# A helical minibinder against a phasin domain-containing protein

The binder covered a long, mostly helical surface of its target, a phasin domain-containing protein. Aromatic and aliphatic side chains alternated there with small, polar and charged ones, and the target's N-terminal region lay alongside. The binder had 75 residues in two helices.

Target sequence: MSKTADKPTETAEFPTFDPDKATDQLRAVAEKGVEQSNEALAKFQSGAEDVRKALESTAETAKSVGNELSLKMIAAWRANAEADFSHAEALVRAKSLPEVFELQTTFLRKRVEMSAGQAKEFQELTTKAATDVSKPVKDAFEKVLQDLKAA

Starting binder sequence: NFLFHLLLQKAAEKKGKELQKETKKLGKDARKFRKALKDGDLDKAKKEFDKTIKTAQKVIIVGLNHMFVVSQAHQ

This is the structural model for those sequences.
Amino acid sequence: MSKTADKPTETAEFPTFDPDKATDQLRAVAEKGVEQSNEALAKFQSGAEDVRKALESTAETAKSVGNELSLKMIAAWRANAEADFSHAEALVRAKSLPEVFELQTTFLRKRVEMSAGQAKEFQELTTKAATDVSKPVKDAFEKVLQDLKAA
Amino acid sequence: NFLFHLLLQKAAEKKGKELQKETKKLGKDARKFRKALKDGDLDKAKKEFDKTIKTAQKVIIVGLNHMFVVSQAHQ
């Protein structure tokens, strides 16, 4: 039974994280590699509780991060719409075909530059958010491993 | 503007391929982590956990950026 797990996929699916499965595997390691004692059992129970609390805290952080990302996306949509309207106004006022051609070329360049800036800002925010969301779980897991090694 | 939308579609395709690659790598990292736990090798389990976390962070970042580019292509 040592290789039987949820079917992992090598293709375009997001990986499944299961906190209960992670907790079960930590329990199994403690049972296999740790000499039984009341002290070792107490440390395992405390570590499992710490990991569970960290997962709950991560959910609160993820909600806040999701709200911030949503507002950034809305701001990008708003900026794009404002640029589109300003461009439409300029086209209405244009007096010649050469002017229309120049307006279209300039607008294309502007939209490409806006999109690049928005993508960079979004990537910077998502990078920070991914770190902030994962840190409590990472810290809790590392503490459990250190406690198990010391037992 | 048709040309701008074509550029966004190409960017979305590139991000989609990157997401597939990182998702596959995450699955591989997670399997190595689970194997290290089964074997009771706590030092290796820590190393594979750190890799799994880094790859998961990358999947999240690329996935959200992919959705952002796709949403731009549809506006």

At the start, the binder's second helix supplied most of the interface, running from the target's Lys149 past Phe141, Ala130 and Phe122 to Trp77. Each trial made one substitution in the working design, meaning the best binder up to that point. All structures and outcomes described here were computed, and none was measured in an experiment.

## Trial 1: Position 20

Tyrosine in place of Gln20 was evaluated for its effect on binding, and the prediction was neutral. Gln20, in the binder's first helix, had no lasting contact with the target. Tyrosine reached the target's Glu10, but resting a ring against this peripheral residue apparently added little. Glutamine stayed.

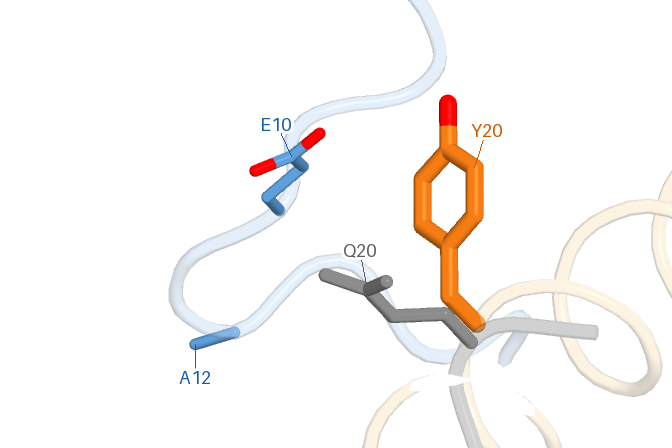
Tyrosine (orange) in place of the binder's Gln20 (gray), with the target's Glu10 and Ala12 in blue. In every panel, a dashed line is a polar contact in that particular model; the description keeps to bonds found in a majority of the models.

## Trial 2: Position 60

Methionine in place of Ile60 raised predicted affinity greatly. Isoleucine had made no consistent target contact from this second-helix position, whereas methionine lay against the target's Ala130. Alanine leaves room above a helix surface, and the longer, flexible methionine probably filled space that the branched isoleucine could not reach. Met60 entered the working design.

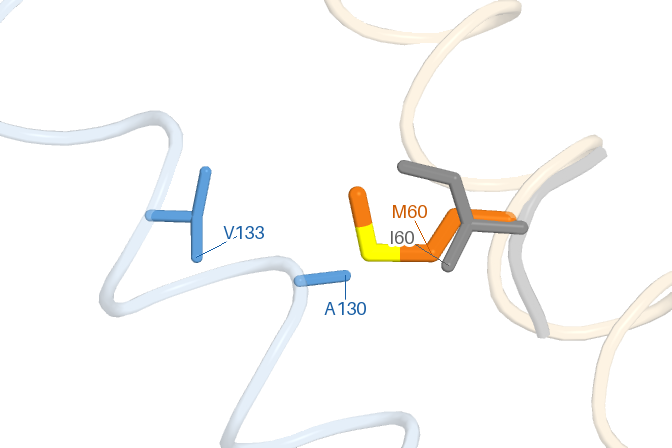
Methionine in place of Ile60, with the target's Ala130 and Val133.

## Trial 3: Position 49

The computed binding verdict on tryptophan in place of Phe49 was steady. Both rings sat against the target's Lys138 and Phe141, and tryptophan also reached its Val137. Meanwhile, the binder's first helix lost contacts with the target's Pro15, Val29 and Lys32, which may have offset the gain on the second helix. Phenylalanine was retained.

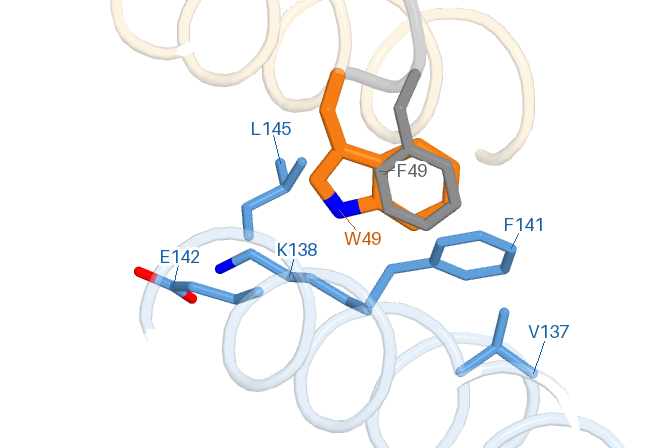
Tryptophan in place of Phe49, with the target's Val137, Lys138, Phe141, Glu142 and Leu145.

## Trial 4: Position 4

Valine in place of Phe4 was assessed, and the predicted effect was neutral. Near the binder's N-terminus, phenylalanine had covered the target's Leu108, Arg111, Val112 and Ser115, while valine only grazed Leu108 and Arg111. New packing of the binder's Leu3 and Leu42, on the target's Leu108 and Leu145 respectively, may have compensated. Phe4 stayed.

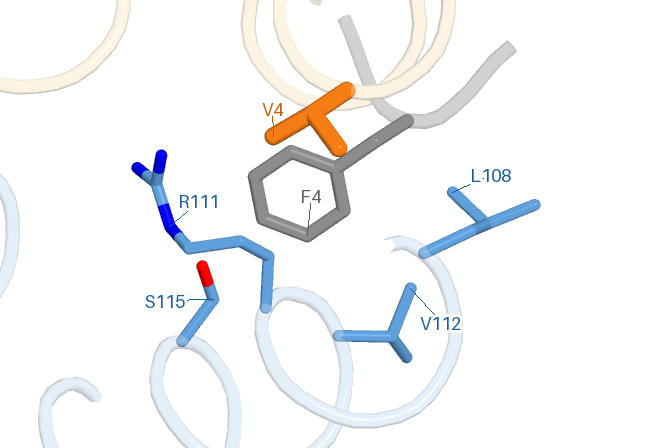
Valine in place of Phe4, with the target's Leu108, Arg111, Val112 and Ser115.

## Trial 5: Position 42

Alanine in place of Leu42 lowered predicted affinity. Early in the second helix, leucine had rested against the target's Val29, Leu148 and Lys149; alanine merely brushed its Leu145. The binder's Leu37 and Lys38 also lost contacts. A methyl group was probably too small to cover this largely nonpolar patch, and leucine was kept.

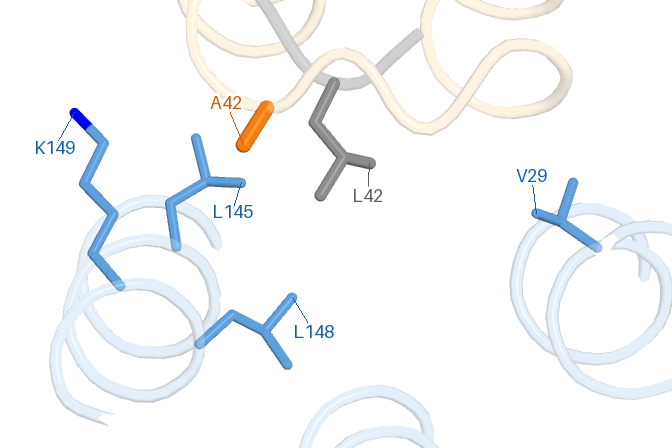
Alanine in place of Leu42, with the target's Val29, Leu145, Leu148 and Lys149.

## Trial 6: Position 57

With glutamate in place of Gln57, the modelled binding verdict was an improvement. This second-helix residue kept its packing on the target's Ala130 and Ser134 and its hydrogen bond to Ser134, and now met Thr131 too. Elsewhere, the binder's Ile53 reached the target's Lys138, while contacts with the target's Pro15, Ala119 and Leu148 lapsed. A carboxylate may have accepted the serine's hydrogen bond more strongly than an amide. Glu57 joined Met60 in the working design.

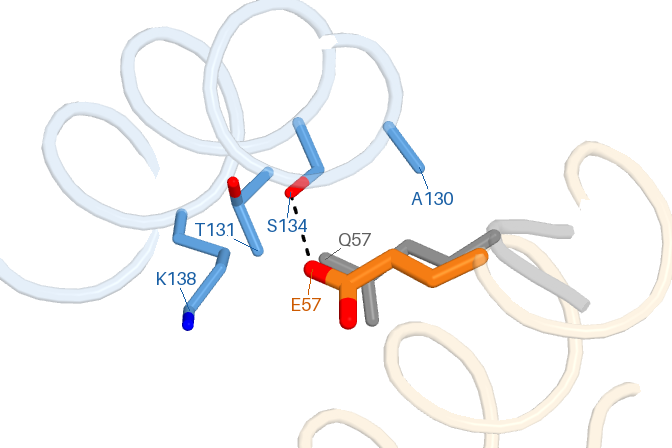
Glutamate in place of Gln57, with the target's Ala130, Thr131, Ser134 and Lys138.

## Trial 7: Position 46

Arginine in place of Lys46 was evaluated, and the prediction was unfavorable. In the working design, this second-helix lysine leaned on the target's Leu145. Arginine preserved that contact and formed a salt bridge with the target's Glu142, and the binder gained packing elsewhere. The contacts did not explain the decline. Lysine remained.

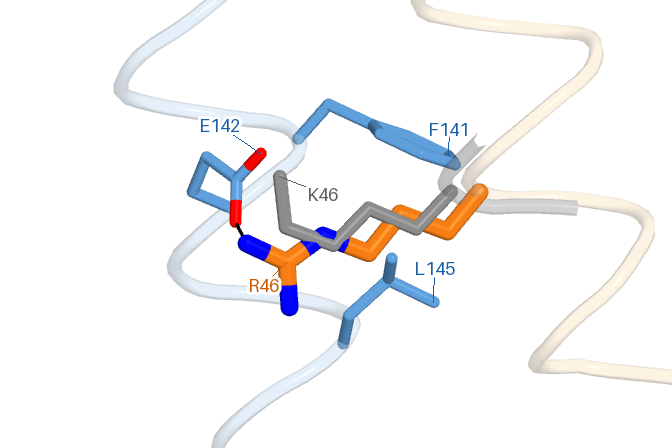
Arginine in place of Lys46, with the target's Phe141, Glu142 and Leu145.

## Trial 8: Position 54

Glutamate in place of Lys54 left predicted affinity about the same. Neither side chain engaged the target from this second-helix position, which probably explained why the charge reversal was tolerated. The binder's Glu57 lost its contact with the target's Thr131 at no evident cost. The substitution was not adopted.

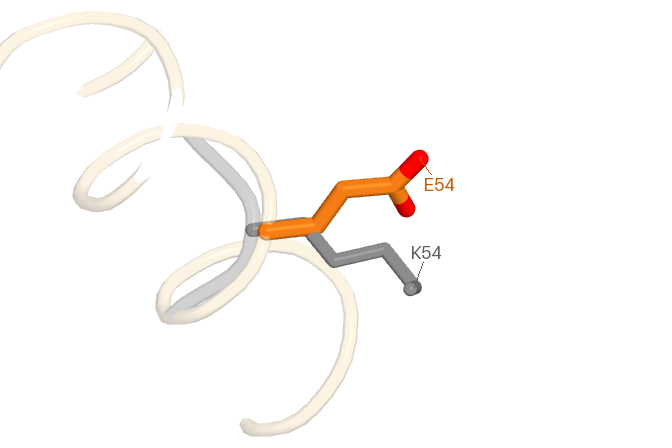
Glutamate in place of Lys54, with no target residue near enough to be drawn.

## Trial 9: Position 46

For methionine in place of Lys46, predicted binding held steady. Methionine lay on the target's Leu145, as lysine had, and extended to its Gln146. The binder's Leu42 and Phe49 also picked up contacts. The extra packing brought no net benefit, and the positive charge seemed dispensable. The working design kept lysine.

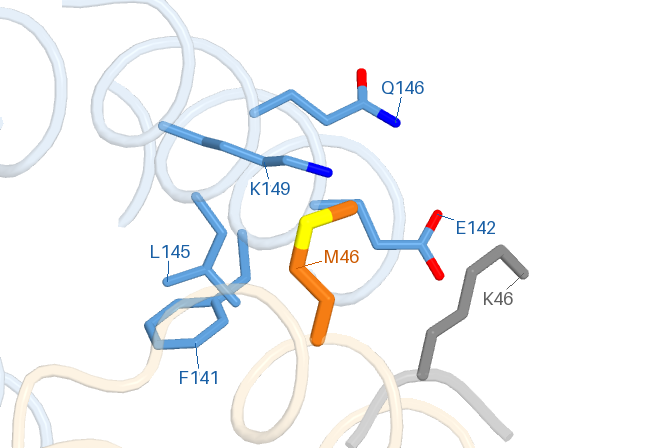
Methionine in place of Lys46, with the target's Phe141, Glu142, Leu145, Gln146 and Lys149.

## Trial 10: Position 42

Threonine in place of Leu42 was assessed, and the computed call was unfavorable. Leucine by now sat against the target's Leu145 and Lys149, both of which threonine scarcely reached. Together with the alanine result, this suggested that the position needed a nonpolar side chain long enough to span the gap. Leucine stayed.

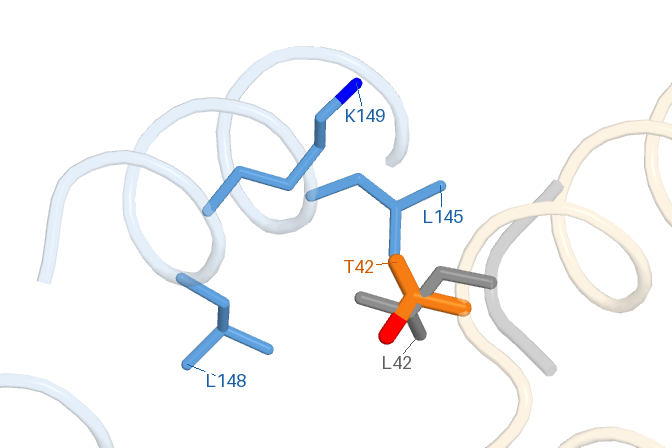
Threonine in place of Leu42, with the target's Leu145, Leu148 and Lys149.

## Trial 11: Position 65

Serine in place of Asn65 lowered predicted affinity sharply. From the second helix, asparagine had hydrogen-bonded to the target's Gln123 and Thr126 and packed against Gln123. Serine lost all of this and only skimmed the target's Phe122, while the binder's Phe68 traded the target's Ala76 for Ala119. Although polar, serine was probably too short to reach the amide's partners. Asparagine was retained.

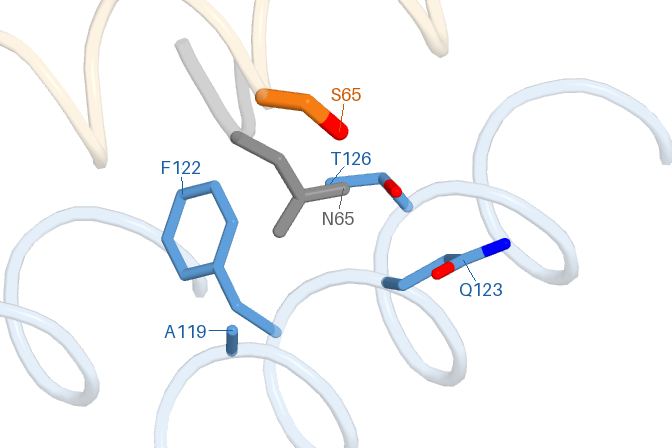
Serine in place of Asn65, with the target's Ala119, Phe122, Gln123 and Thr126.

## Trial 12: Position 65

The modelled binding verdict on histidine in place of Asn65 was far worse. The hydrogen bonds to the target's Gln123 and Thr126 again disappeared, leaving a glancing contact with its Ala119, and packing shifted elsewhere. Histidine can donate and accept hydrogen bonds, so the site seemed to depend on asparagine's particular reach and geometry. Asn65 stayed.

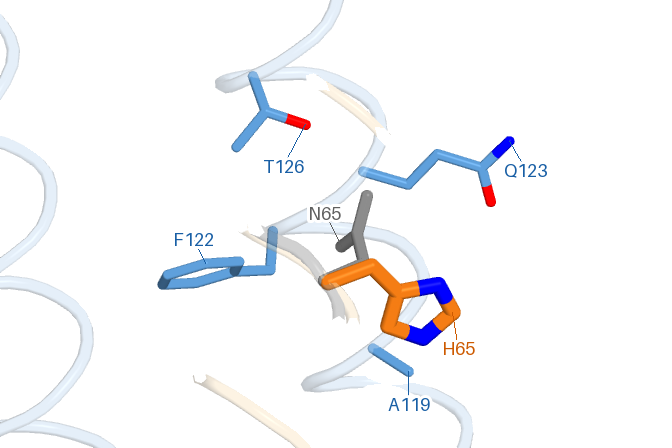
Histidine in place of Asn65, with the target's Ala119, Phe122, Gln123 and Thr126.

## Trial 13: Position 68

Glutamine in place of Phe68 was evaluated, and the prediction was strongly unfavorable. Late in the second helix, the ring had nestled among the target's Met73, Ala76, Gln118 and Phe122; glutamine held only Phe122. The binder's Gln72 also moved its hydrogen bond from the target's Asn80 to Gln118. A polar amide was presumably a poor filling for this mostly hydrophobic site. Phenylalanine was kept.

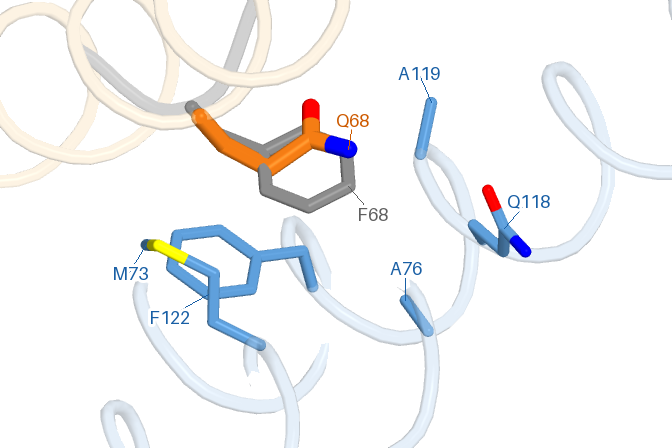
Glutamine in place of Phe68, with the target's Met73, Ala76, Gln118, Ala119 and Phe122.

## Trial 14: Position 26

Asparagine in place of Leu26 raised predicted affinity. In the working design, this first-helix leucine had no stable target contact. Asparagine hydrogen-bonded to the backbone of the target's Thr16, although the binder's Ile53 parted from the target's Lys138. Loops often leave backbone groups free to pair, which plausibly made a short amide more useful here than a hydrocarbon. Asn26 was carried forward with Glu57 and Met60.

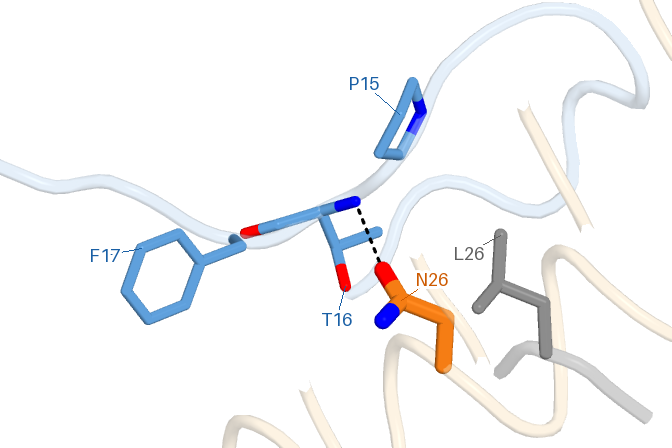
Asparagine in place of Leu26, with the target's Pro15, Thr16 and Phe17.

## Trial 15: Position 31

With serine in place of Arg31, the computed binding verdict was steady. Neither residue made a persistent target contact from this first-helix position, so the loss of length and charge apparently removed nothing important. Arginine remained.

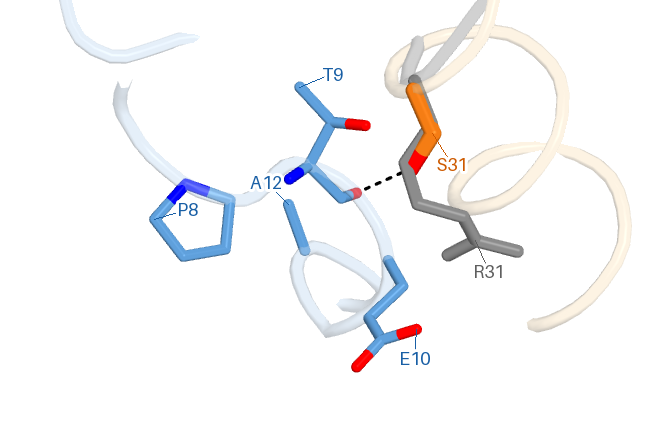
Serine in place of Arg31, with the target's Pro8, Thr9, Glu10 and Ala12.

## Trial 16: Position 34

Alanine in place of Arg34 was assessed, and the predicted effect was unfavorable. This first-helix arginine had only brushed the target's Asp6, Thr16, Lys21 and Gln25, and alanine held no contact. The binder also lost the backbone hydrogen bond from Lys38 to the target's Lys32, and the packing of Asn65 on the target's Gln123. Arginine may therefore have helped indirectly to seat the binder, and it was kept.

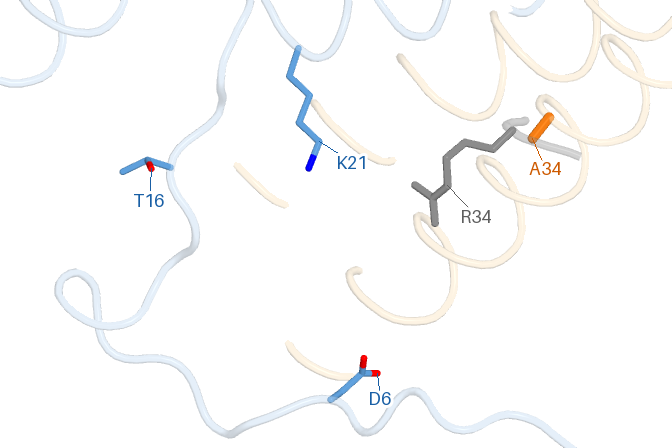
Alanine in place of Arg34, with the target's Asp6, Thr16 and Lys21.

## Trial 17: Position 46

Alanine in place of Lys46 left predicted affinity essentially unchanged. Contact with the target's Leu145 became marginal, and the binder's Leu42 also drew away from that residue. Since alanine and methionine were both tolerated, lysine probably contributed little, and the penalty for arginine remained unexplained. Alanine was not adopted.

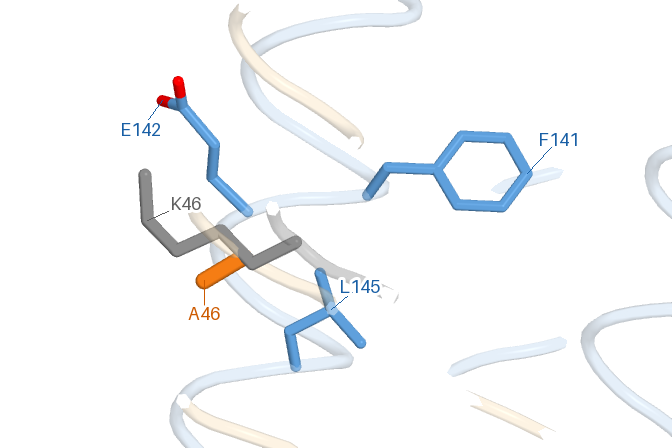
Alanine in place of Lys46, with the target's Phe141, Glu142 and Leu145.

## Trial 18: Position 73

For leucine in place of Ala73, modelled binding held steady. Near the end of the binder's second helix, neither residue made lasting contact with the target, so the added hydrophobic bulk apparently had nothing to cover. Alanine stayed.

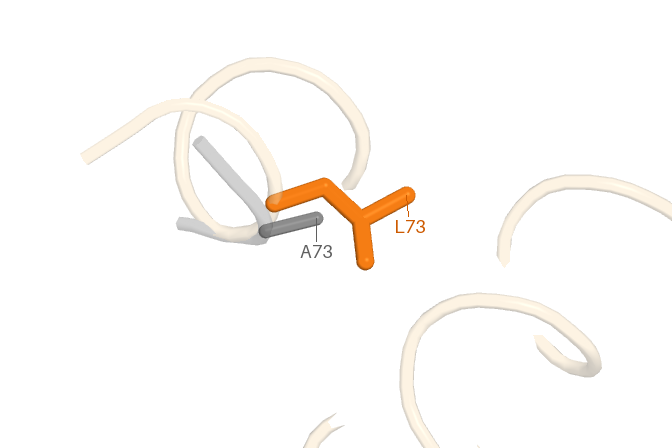
Leucine in place of Ala73, with no target residue near enough to be drawn.

## The resulting design

The best design overall carried asparagine in place of Leu26, glutamate in place of Gln57 and methionine in place of Ile60. It was predicted to bind far better than the starting binder, and its interface was modelled with confidence.

Final binder sequence: NFLFHLLLQKAAEKKGKELQKETKKNGKDARKFRKALKDGDLDKAKKEFDKTIKTAEKVMIVGLNHMFVVSQAHQ

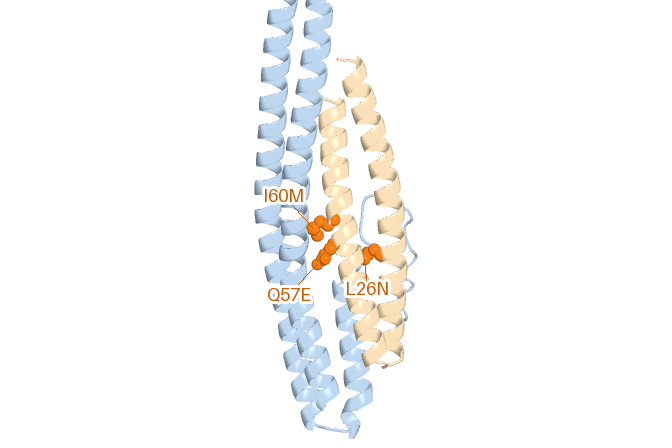
The whole final complex, with the target in pale blue, the binder in pale orange and the substituted side chains as orange spheres.

## What this target wanted from a binder

The predictions favored a close fit between the binder's second helix and the target stretch from Gln118 to Ser134. The largest gain came from methionine at binder position 60, which finally lay over the target's Ala130 and Val133. The largest losses came from replacing the binder's Asn65, which paired with the target's Gln123 and Thr126, or its Phe68, whose ring sat by the target's Met73 and Phe122.

Around that core, the predictions favored glutamate at binder position 57 facing the target's Ser134, leucine at 42 against the target's C-terminal end, and asparagine at 26 for the target's loop backbone. They also preferred arginine to alanine at 34, despite its light contacts.

The substitutions to avoid, by these predictions, were serine or histidine at binder position 65, glutamine at 68, short side chains at 42, alanine at 34 and arginine at 46. Those tried at 4, 20, 31, 49, 54 and 73 made little difference, as did methionine or alanine at 46. An added contact, even a salt bridge, was no guarantee of better predicted binding.